Researcher: The target is the bacterial large ribosomal subunit protein uL22, and the binder is an antibody Fv.

Target: MQAVAHTKYTRISSKKAVIVADLVRGMSIPEALNTLQFTPKKAARILYKLVHSATSNAISKIGETKLTEDDFIIKEIRVNGGPMIKRNQPRARGRAFLIRKRMSHITVVVETK

Starting Fv: VH: EVQLVESGGGLVQPGGSLRLSCAASGFTLSRRPMHWVRQAPGKGLEWVGWIIAAIGITDYADSVKGRFTISADTSKNTAYLQMNSLRAEDTAVYYCARPHLRDNYWGQGTLVTVSS VL: DIQMTQSPSSLSASVGDRVTITCRASQDIGNFLAWYQQKPGKAPKLLIYSASTLGSGVPSRFSGSGSGTDFTLTISSLQPEDFATYYCQQHNHAPWTFGQGTKVEIK

Here is the predicted structure of the unmutated complex.
Amino acid sequence: MQAVAHTKYTRISSKKAVIVADLVRGMSIPEALNTLQFTPKKAARILYKLVHSATSNAISKIGETKLTEDDFIIKEIRVNGGPMIKRNQPRARGRAFLIRKRMSHITVVVETK
Amino acid sequence: EVQLVESGGGLVQPGGSLRLSCAASGFTLSRRPMHWVRQAPGKGLEWVGWIIAAIGITDYADSVKGRFTISADTSKNTAYLQMNSLRAEDTAVYYCARPHLRDNYWGQGTLVTVSS
Amino acid sequence: DIQMTQSPSSLSASVGDRVTITCRASQDIGNFLAWYQQKPGKAPKLLIYSASTLGSGVPSRFSGSGSGTDFTLTISSLQPEDFATYYCQQHNHAPWTFGQGTKVEIK
Repeated sequence: MQAVAHTKYTRISSKKAVIVADLVRGMSIPEALNTLQFTPKKAARILYKLVHSATSNAISKIGETKLTEDDFIIKEIRVNGGPMIKRNQPRARGRAFLIRKRMSHITVVVETK
Repeated sequence: EVQLVESGGGLVQPGGSLRLSCAASGFTLSRRPMHWVRQAPGKGLEWVGWIIAAIGITDYADSVKGRFTISADTSKNTAYLQMNSLRAEDTAVYYCARPHLRDNYWGQGTLVTVSS
Repeated sequence: DIQMTQSPSSLSASVGDRVTITCRASQDIGNFLAWYQQKPGKAPKLLIYSASTLGSGVPSRFSGSGSGTDFTLTISSLQPEDFATYYCQQHNHAPWTFGQGTKVEIK
């Protein structure tokens, strides 16, 4: 049994998100949440919420009161590059300079052990 | 059983260097965040920095940036804290820790004294 | 950096007393707050994680509450083994920061 959570247009580069995704790919949900909660990176905060959401969706979908986070594993994490937003950042010594704002689309799949 | 054992503490003169070790057993450290925390005598806890060995990411408190380096040898399941340009204010018991949502794994600590 | 301020810095109490320790974060940290107990010469021991959840093997007389910026650790009936120093710690933002500690002493 699988459940999925997605987030699109997240303000994180795909490179940064992939590093943290690789860290937790294939972990049990309790271990993944523990690792993400104690990893002080922006991508870890994003992935924590997504993993938690995917797991909550799975528990709700099955509807059994005995299932908890302990019963699930991360099956898959996909990180795809989203659009890059280019903008000038003002106020650097009276001149603007180009800033590239990268985005990602992230998908988490959880399944029963 | 999860265990963390620090070693390498001792007396060092200001400006000197020392390397601390944190040997882990009962788990593989490579994919887990490992933290260094210190406590000056009679004082509170201060976070020093962290590493995830598998992906080579580290970060440091401002008080030690540029002087301390955290590394790991995954084949020995051991993390390291290289301390350079030591100052009297670095005198502390140094702990390594693996924070965990249900359990907390800290080593026993190793004392570093920086004194003339 | 997020500053963590504990209150009080110390307190005296008797066995059986209810003890309350507070911790305030300078910014919203959600529920990314842990409480530790430390006895002299020993490493800190986790009591509470996620602001309110007991660590493994921690007695039910310990409880935590709060979210955002204001947090509380409560010991409902103090026991002889509970005389120690207690620290809160945020792990929402690097650098991780600890409160200054609260020493609980025998009255």

What is the site like?

Modeller: It is largely helical, with Phe38 amid Asn34, Gln37 and the Thr39–Pro40 loop. Around them lie hydrophobic Leu23, acidic Glu31 and Asp70, and basic Arg45. Binder residues carry VH or VL and are numbered sequentially along each chain; the rest are the target's. All structures and outcomes here are computed predictions, not measurements.

Researcher: What do VH Ile52→Asp and VL Trp96→Met do to the starting design, our reference?

Modeller: Predicted affinity is far lower. VH Ile52 originally rests against Leu23 and Thr39, and VL Trp96 against Phe38. The mutant cannot be placed reliably, but a charge beside Leu23 and the loss of an aromatic partner for Phe38 are both plausible costs.

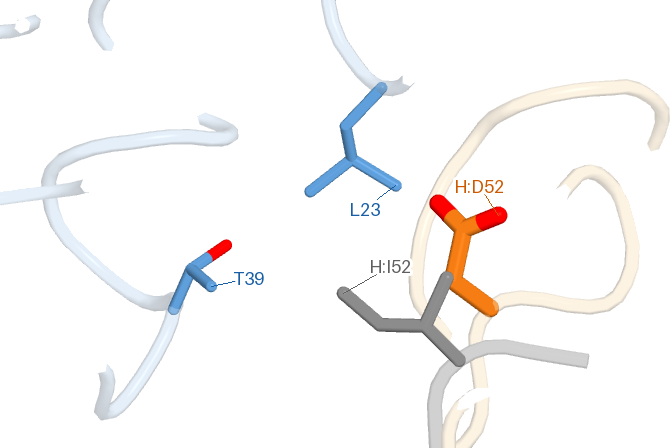
VH Ile52→Asp near Leu23 and Thr39, with the old side chain gray, the new one orange and target residues blue. Dashes in these pictures mark polar contacts in a single prediction; the discussion ignores those that don't recur across predictions.

Researcher: What about VH Arg31→Asn, VH Pro33→Ala and VH Leu101→Phe?

Modeller: Together they are predicted to diminish binding. In the reference, VH Arg31 hydrogen-bonds to the backbone of Leu23 and Arg25, while VH Pro33 and VH Leu101 touch Phe38. Asparagine may lack arginine's reach, but the mutant's pose is uncertain and no substitution can be singled out.

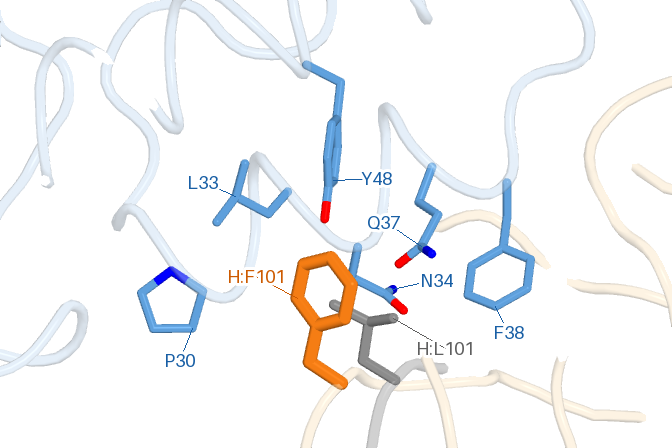
VH Leu101→Phe with Leu33, Asn34, Gln37 and Phe38.

Researcher: And VH Arg31→Ser, VH Pro33→Glu and VH Arg102→Phe?

Modeller: Predicted binding is sharply reduced, with no dependable pose. This mutant removes the arginine that reaches the target's backbone, puts a charge where proline meets Phe38, and gives up VH Arg102's salt bridge to Asp70. Any of these could contribute.

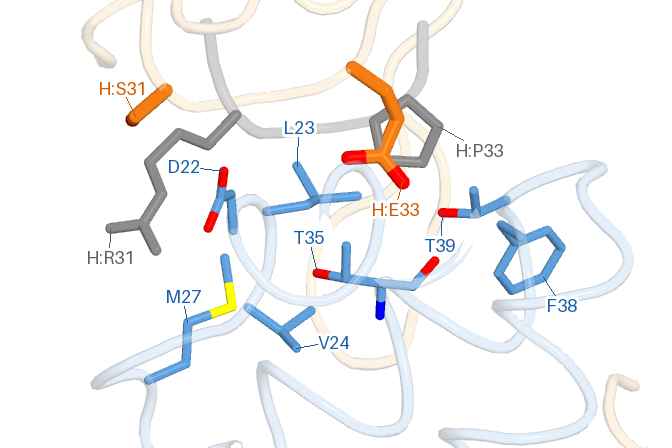
VH Arg31→Ser and VH Pro33→Glu with Leu23, Met27, Thr35 and Phe38.

Researcher: How does VL His91→Leu fare, in CDR-L3?

Modeller: Predicted binding is essentially unchanged. Leucine still lies against Phe38 but loses histidine's contacts with Gln37, including a hydrogen bond to its backbone. New contacts, VL Ser50 with Tyr48 and VL Trp96 with Thr39, may compensate. The reference stays.

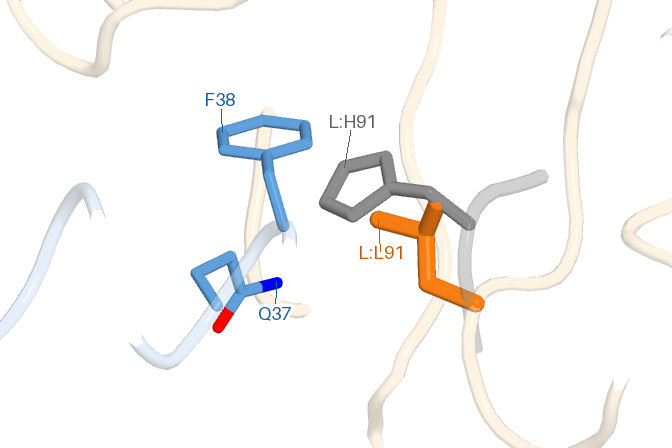
VL His91→Leu beside Gln37 and Phe38.

Researcher: What happens with VH His35→Met, in CDR-H1?

Modeller: It is predicted to boost binding greatly, and becomes the reference. Histidine's hydrogen bond to the Phe38 backbone disappears, and methionine makes no lasting target contact. VH Ile55 gains Leu23, while VH Trp50 loses Thr39 and Lys41. These contacts don't explain so large a gain.

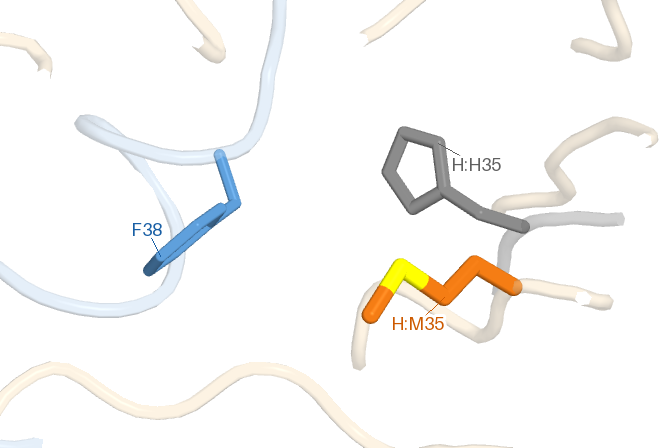
VH His35→Met beside Phe38.

Researcher: And VL Trp96→Tyr?

Modeller: Predicted affinity holds about level, so tryptophan stays. It sits against Phe38 and Pro40, which the smaller tyrosine only grazes, suggesting some tolerance for a looser aromatic fit.

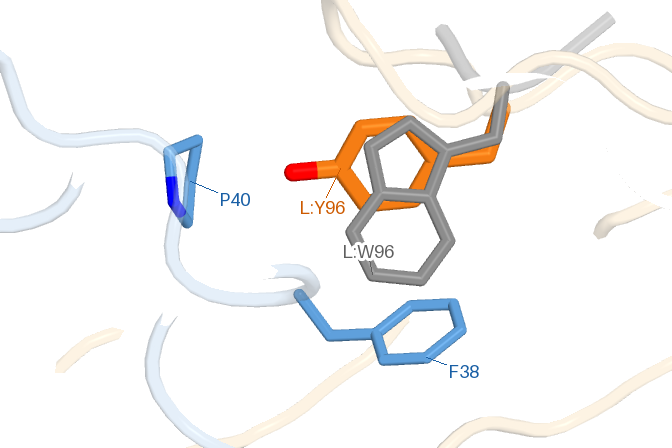
VL Trp96→Tyr with Phe38 and Pro40.

Researcher: What about VH Ile52→Val with VH Leu101→Glu?

Modeller: Predicted affinity is lower. The shorter valine keeps Leu23 but loses Thr39. Glutamate touches only Asn34, giving up leucine's backbone hydrogen bond there and its contacts with Gln37 and Phe38. A charge may suit this uncharged patch poorly, though either substitution could be responsible.

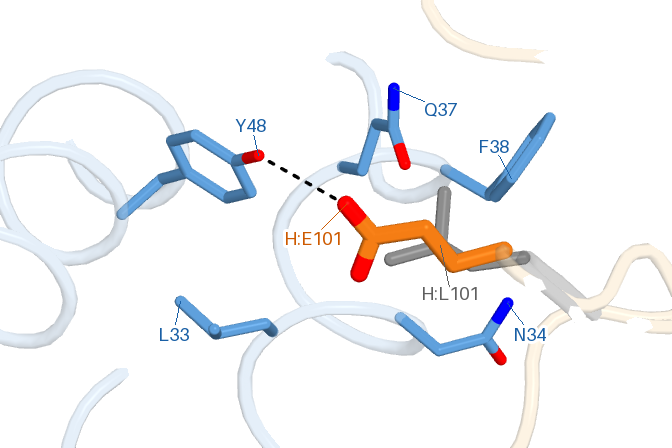
VH Leu101→Glu with Asn34, Gln37 and Phe38.

Researcher: What does VH Pro99→Asn do in CDR-H3?

Modeller: It is predicted to diminish binding. Asparagine still touches Phe38 and adds a hydrogen bond from its own backbone to Asn34, but VL His91 loses its bond to Gln37. Proline's rigid, nonpolar ring probably suits the space beside Phe38 better.

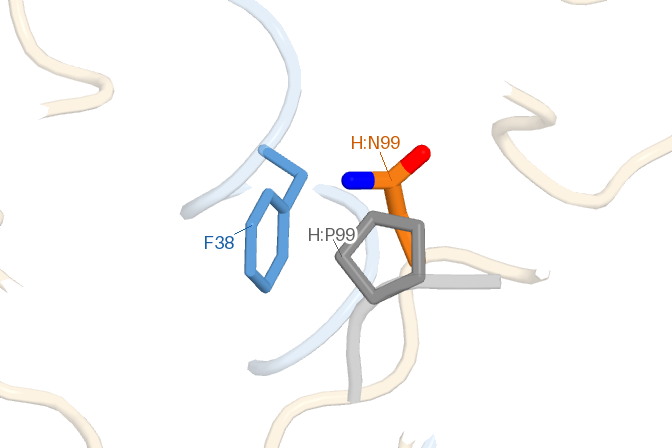
VH Pro99→Asn next to Phe38.

Researcher: And VH Arg102→His, in the same loop?

Modeller: Predicted binding is reduced. Arginine lies against Pro30 and forms a salt bridge with Asp70. Histidine, shorter and mostly neutral, scarcely reaches Asp70, and VH Leu101 also slips off Phe38. Length and positive charge both seem useful here.

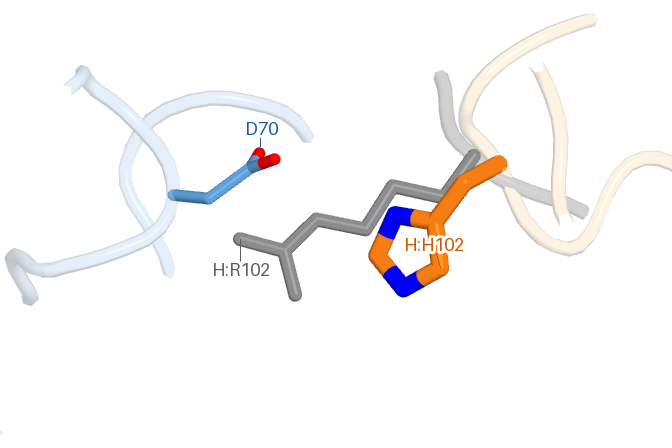
VH Arg102→His near Asp70, with the old binder overlaid on the new pose.

Researcher: How do VH Leu101→Met and VL Thr53→Ser fare?

Modeller: Predicted binding is improved, and both carry forward. Flexible methionine keeps the Asn34 and Gln37 contacts and trades Phe38 for Leu33, while VL His91 loses its bond to Gln37. Neither residue at VL 53 steadily touches the target. Methionine may fit the helix better, but its effect isn't isolated.

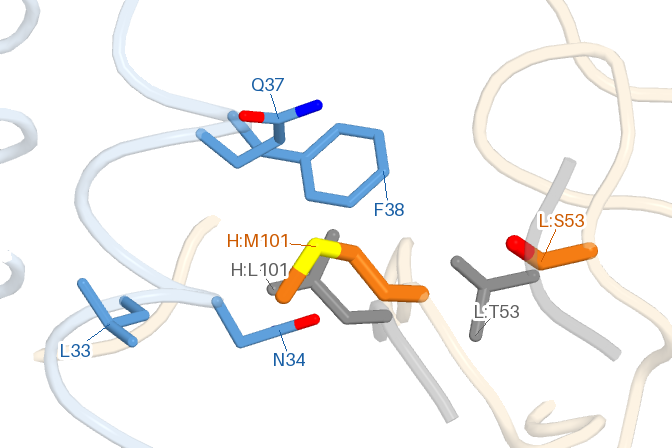
VH Leu101→Met and VL Thr53→Ser, with Leu33, Asn34, Gln37 and Phe38.

Researcher: What about VH Pro33→Thr, VL His91→Glu and VL Trp96→Phe?

Modeller: Predicted affinity is much lower, and the mutant has no trustworthy pose. All three replaced residues touch Phe38 in the reference. Adding a polar group and a charge around that ring, while shrinking an aromatic neighbour, may disrupt its nonpolar enclosure.

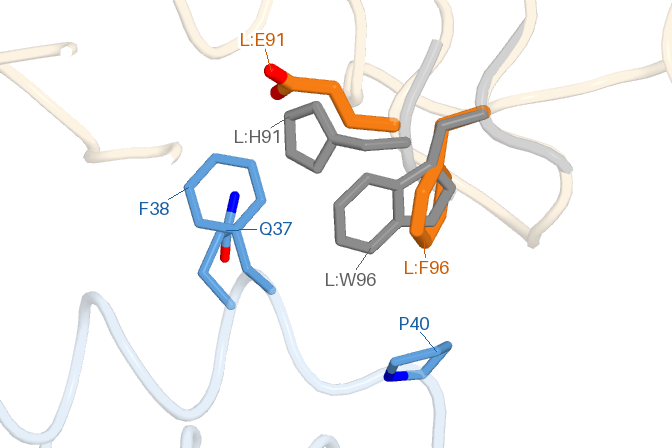
VL His91→Glu and VL Trp96→Phe near Gln37, Phe38 and Pro40, with the mutant overlaid on the earlier pose.

Researcher: And VH Met35→His, VH Asn104→Leu and VL His91→Leu?

Modeller: Predicted affinity is higher, making this the reference. VH His35 regains its bond to the Phe38 backbone and touches Pro40. VH Leu104 reaches Phe38, where asparagine had no steady contact. VL Leu91 keeps Gln37 and Phe38, and its backbone bonds to Arg45. Contacts shift elsewhere too, with VH Arg32 gaining Thr35 and VH Ile55 losing Ile19.

Researcher: How does that square with the earlier mutants?

Modeller: VL Leu91 alone was neutral and methionine was favored at VH 35, so extra hydrophobic cover from VH Leu104 is a plausible explanation. The backgrounds differ, however, and the gain belongs to the combination.

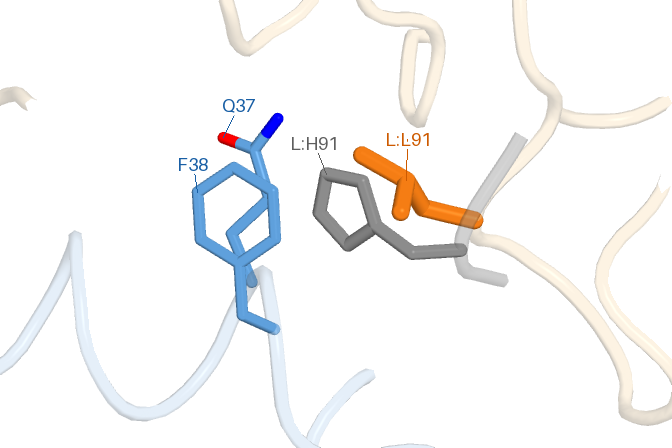
VL His91→Leu beside Gln37 and Phe38, with the old binder overlaid on the new pose.

Researcher: What does VH Leu104→Met do?

Modeller: It leaves predicted binding about the same, and leucine is retained. Both side chains meet Phe38, so either hydrophobic shape seems to serve. Nearby, VH Met101 gains Pro30 and Glu31, while VH Arg102 loses a salt bridge to Glu69.

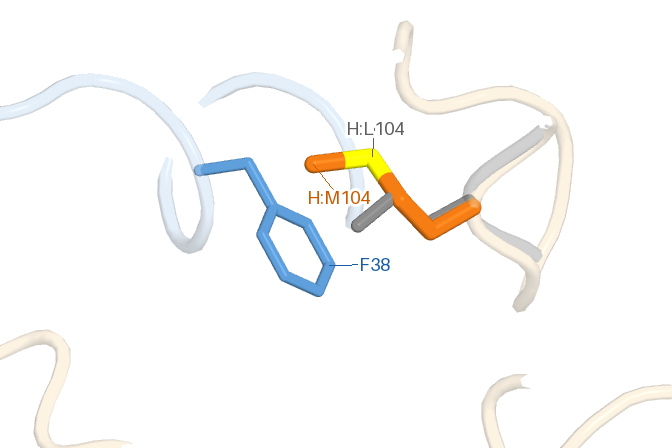
VH Leu104→Met against Phe38.

Researcher: And VH Arg32→Asp with VH Arg102→Phe?

Modeller: The pair is predicted to diminish binding. Aspartate keeps a hydrogen bond to Thr35 but loses the Glu31 salt bridge and the Met27 contact. Phenylalanine keeps Pro30 but cannot bridge to Glu69 or Asp70, and VH His100 loses its backbone bond to Asn34. The acidic residues probably favor positive partners.

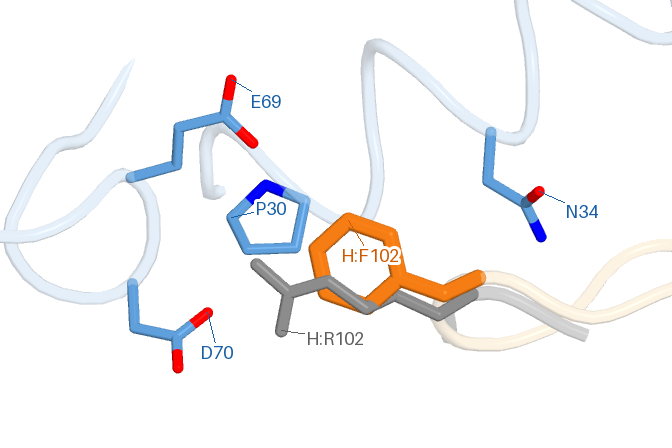
VH Arg102→Phe with Pro30, Asn34, Glu69 and Asp70.

Researcher: What about VH Met101→Asn and VL Ser50→Ile?

Modeller: Predicted binding is improved, and this becomes the reference. VH Met101 by now only brushes Asn34, as does asparagine. In CDR-L2, isoleucine replaces serine's hydrogen bonds to Gln37 and Tyr48 with packing against both. VL Trp96 gains Thr39, and VL Leu91 loses Gln37. Nonpolar cover for Tyr48 may outweigh the lost bonds, though the substitutions aren't separated.

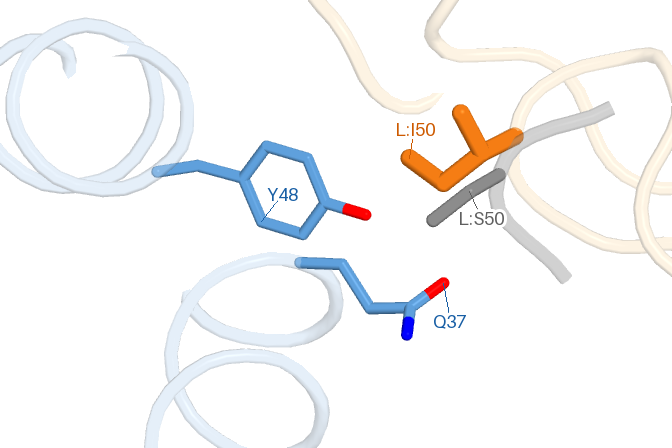
VL Ser50→Ile with Gln37 and Tyr48.

Researcher: How does VL Phe32→Arg fare, in CDR-L1?

Modeller: Predicted affinity is lower. Phenylalanine lies against Arg45, Tyr48 and Lys49. Arginine keeps only Arg45, hydrogen-bonding to its backbone, and the binder's backbone bond to Arg45 moves from VL Leu91 to VL Asn92. Lost aromatic packing and repulsion from this basic patch are likely causes.

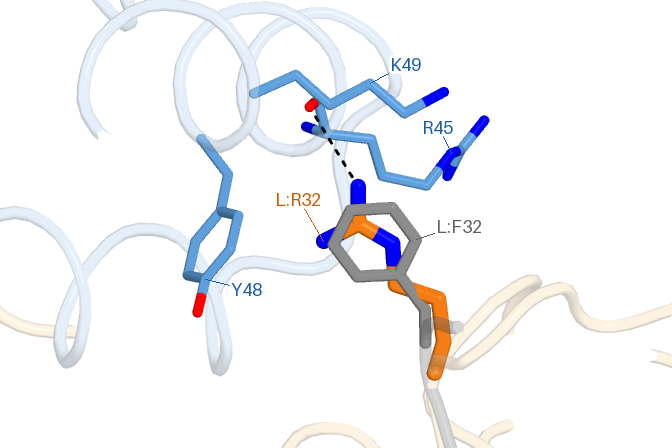
VL Phe32→Arg with Arg45, Tyr48 and Lys49.

Researcher: Which design is best overall?

Modeller: The one carrying VH Leu101→Asn, VH Asn104→Leu, VL Ser50→Ile, VL Thr53→Ser and VL His91→Leu relative to the start. Its predicted affinity is far higher, and its interface is modelled with confidence.

Final Fv: VH: EVQLVESGGGLVQPGGSLRLSCAASGFTLSRRPMHWVRQAPGKGLEWVGWIIAAIGITDYADSVKGRFTISADTSKNTAYLQMNSLRAEDTAVYYCARPHNRDLYWGQGTLVTVSS VL: DIQMTQSPSSLSASVGDRVTITCRASQDIGNFLAWYQQKPGKAPKLLIYIASSLGSGVPSRFSGSGSGTDFTLTISSLQPEDFATYYCQQLNHAPWTFGQGTKVEIK

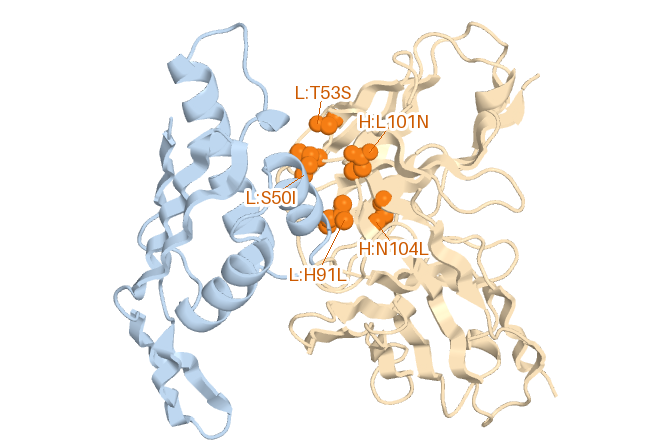
The final complex, with the target pale blue, the binder pale orange and side chains that differ from the start as orange spheres.

Researcher: So what does this target want from a binder?

Modeller: The predictions favor a largely nonpolar enclosure for Phe38: prolines at VH 33 and 99, leucine or methionine at VH 104, an uncharged residue at VL 91 and an aromatic at VL 96. VH His35 bonds to Phe38's backbone, although methionine did much better there in the starting background.

Around that centre, they favor arginines at VH 31, 32 and 102, reaching the Leu23 and Arg25 backbone, Glu31 and Asp70 respectively. VH Trp50 covers the Pro40 loop, and hydrophobic VH Ile52 meets Leu23. VL Ile50 and aromatic VL Phe32 cover Tyr48. The CDR-H3 backbone bonds to Asn34, while VH 101 accepts methionine or asparagine.

They disfavor acidic side chains near Phe38 or Leu23, removing the arginines, and positive charge facing Arg45 and Lys49, though much of that evidence comes from combined substitutions. An added hydrogen bond alone does not ensure better predicted binding.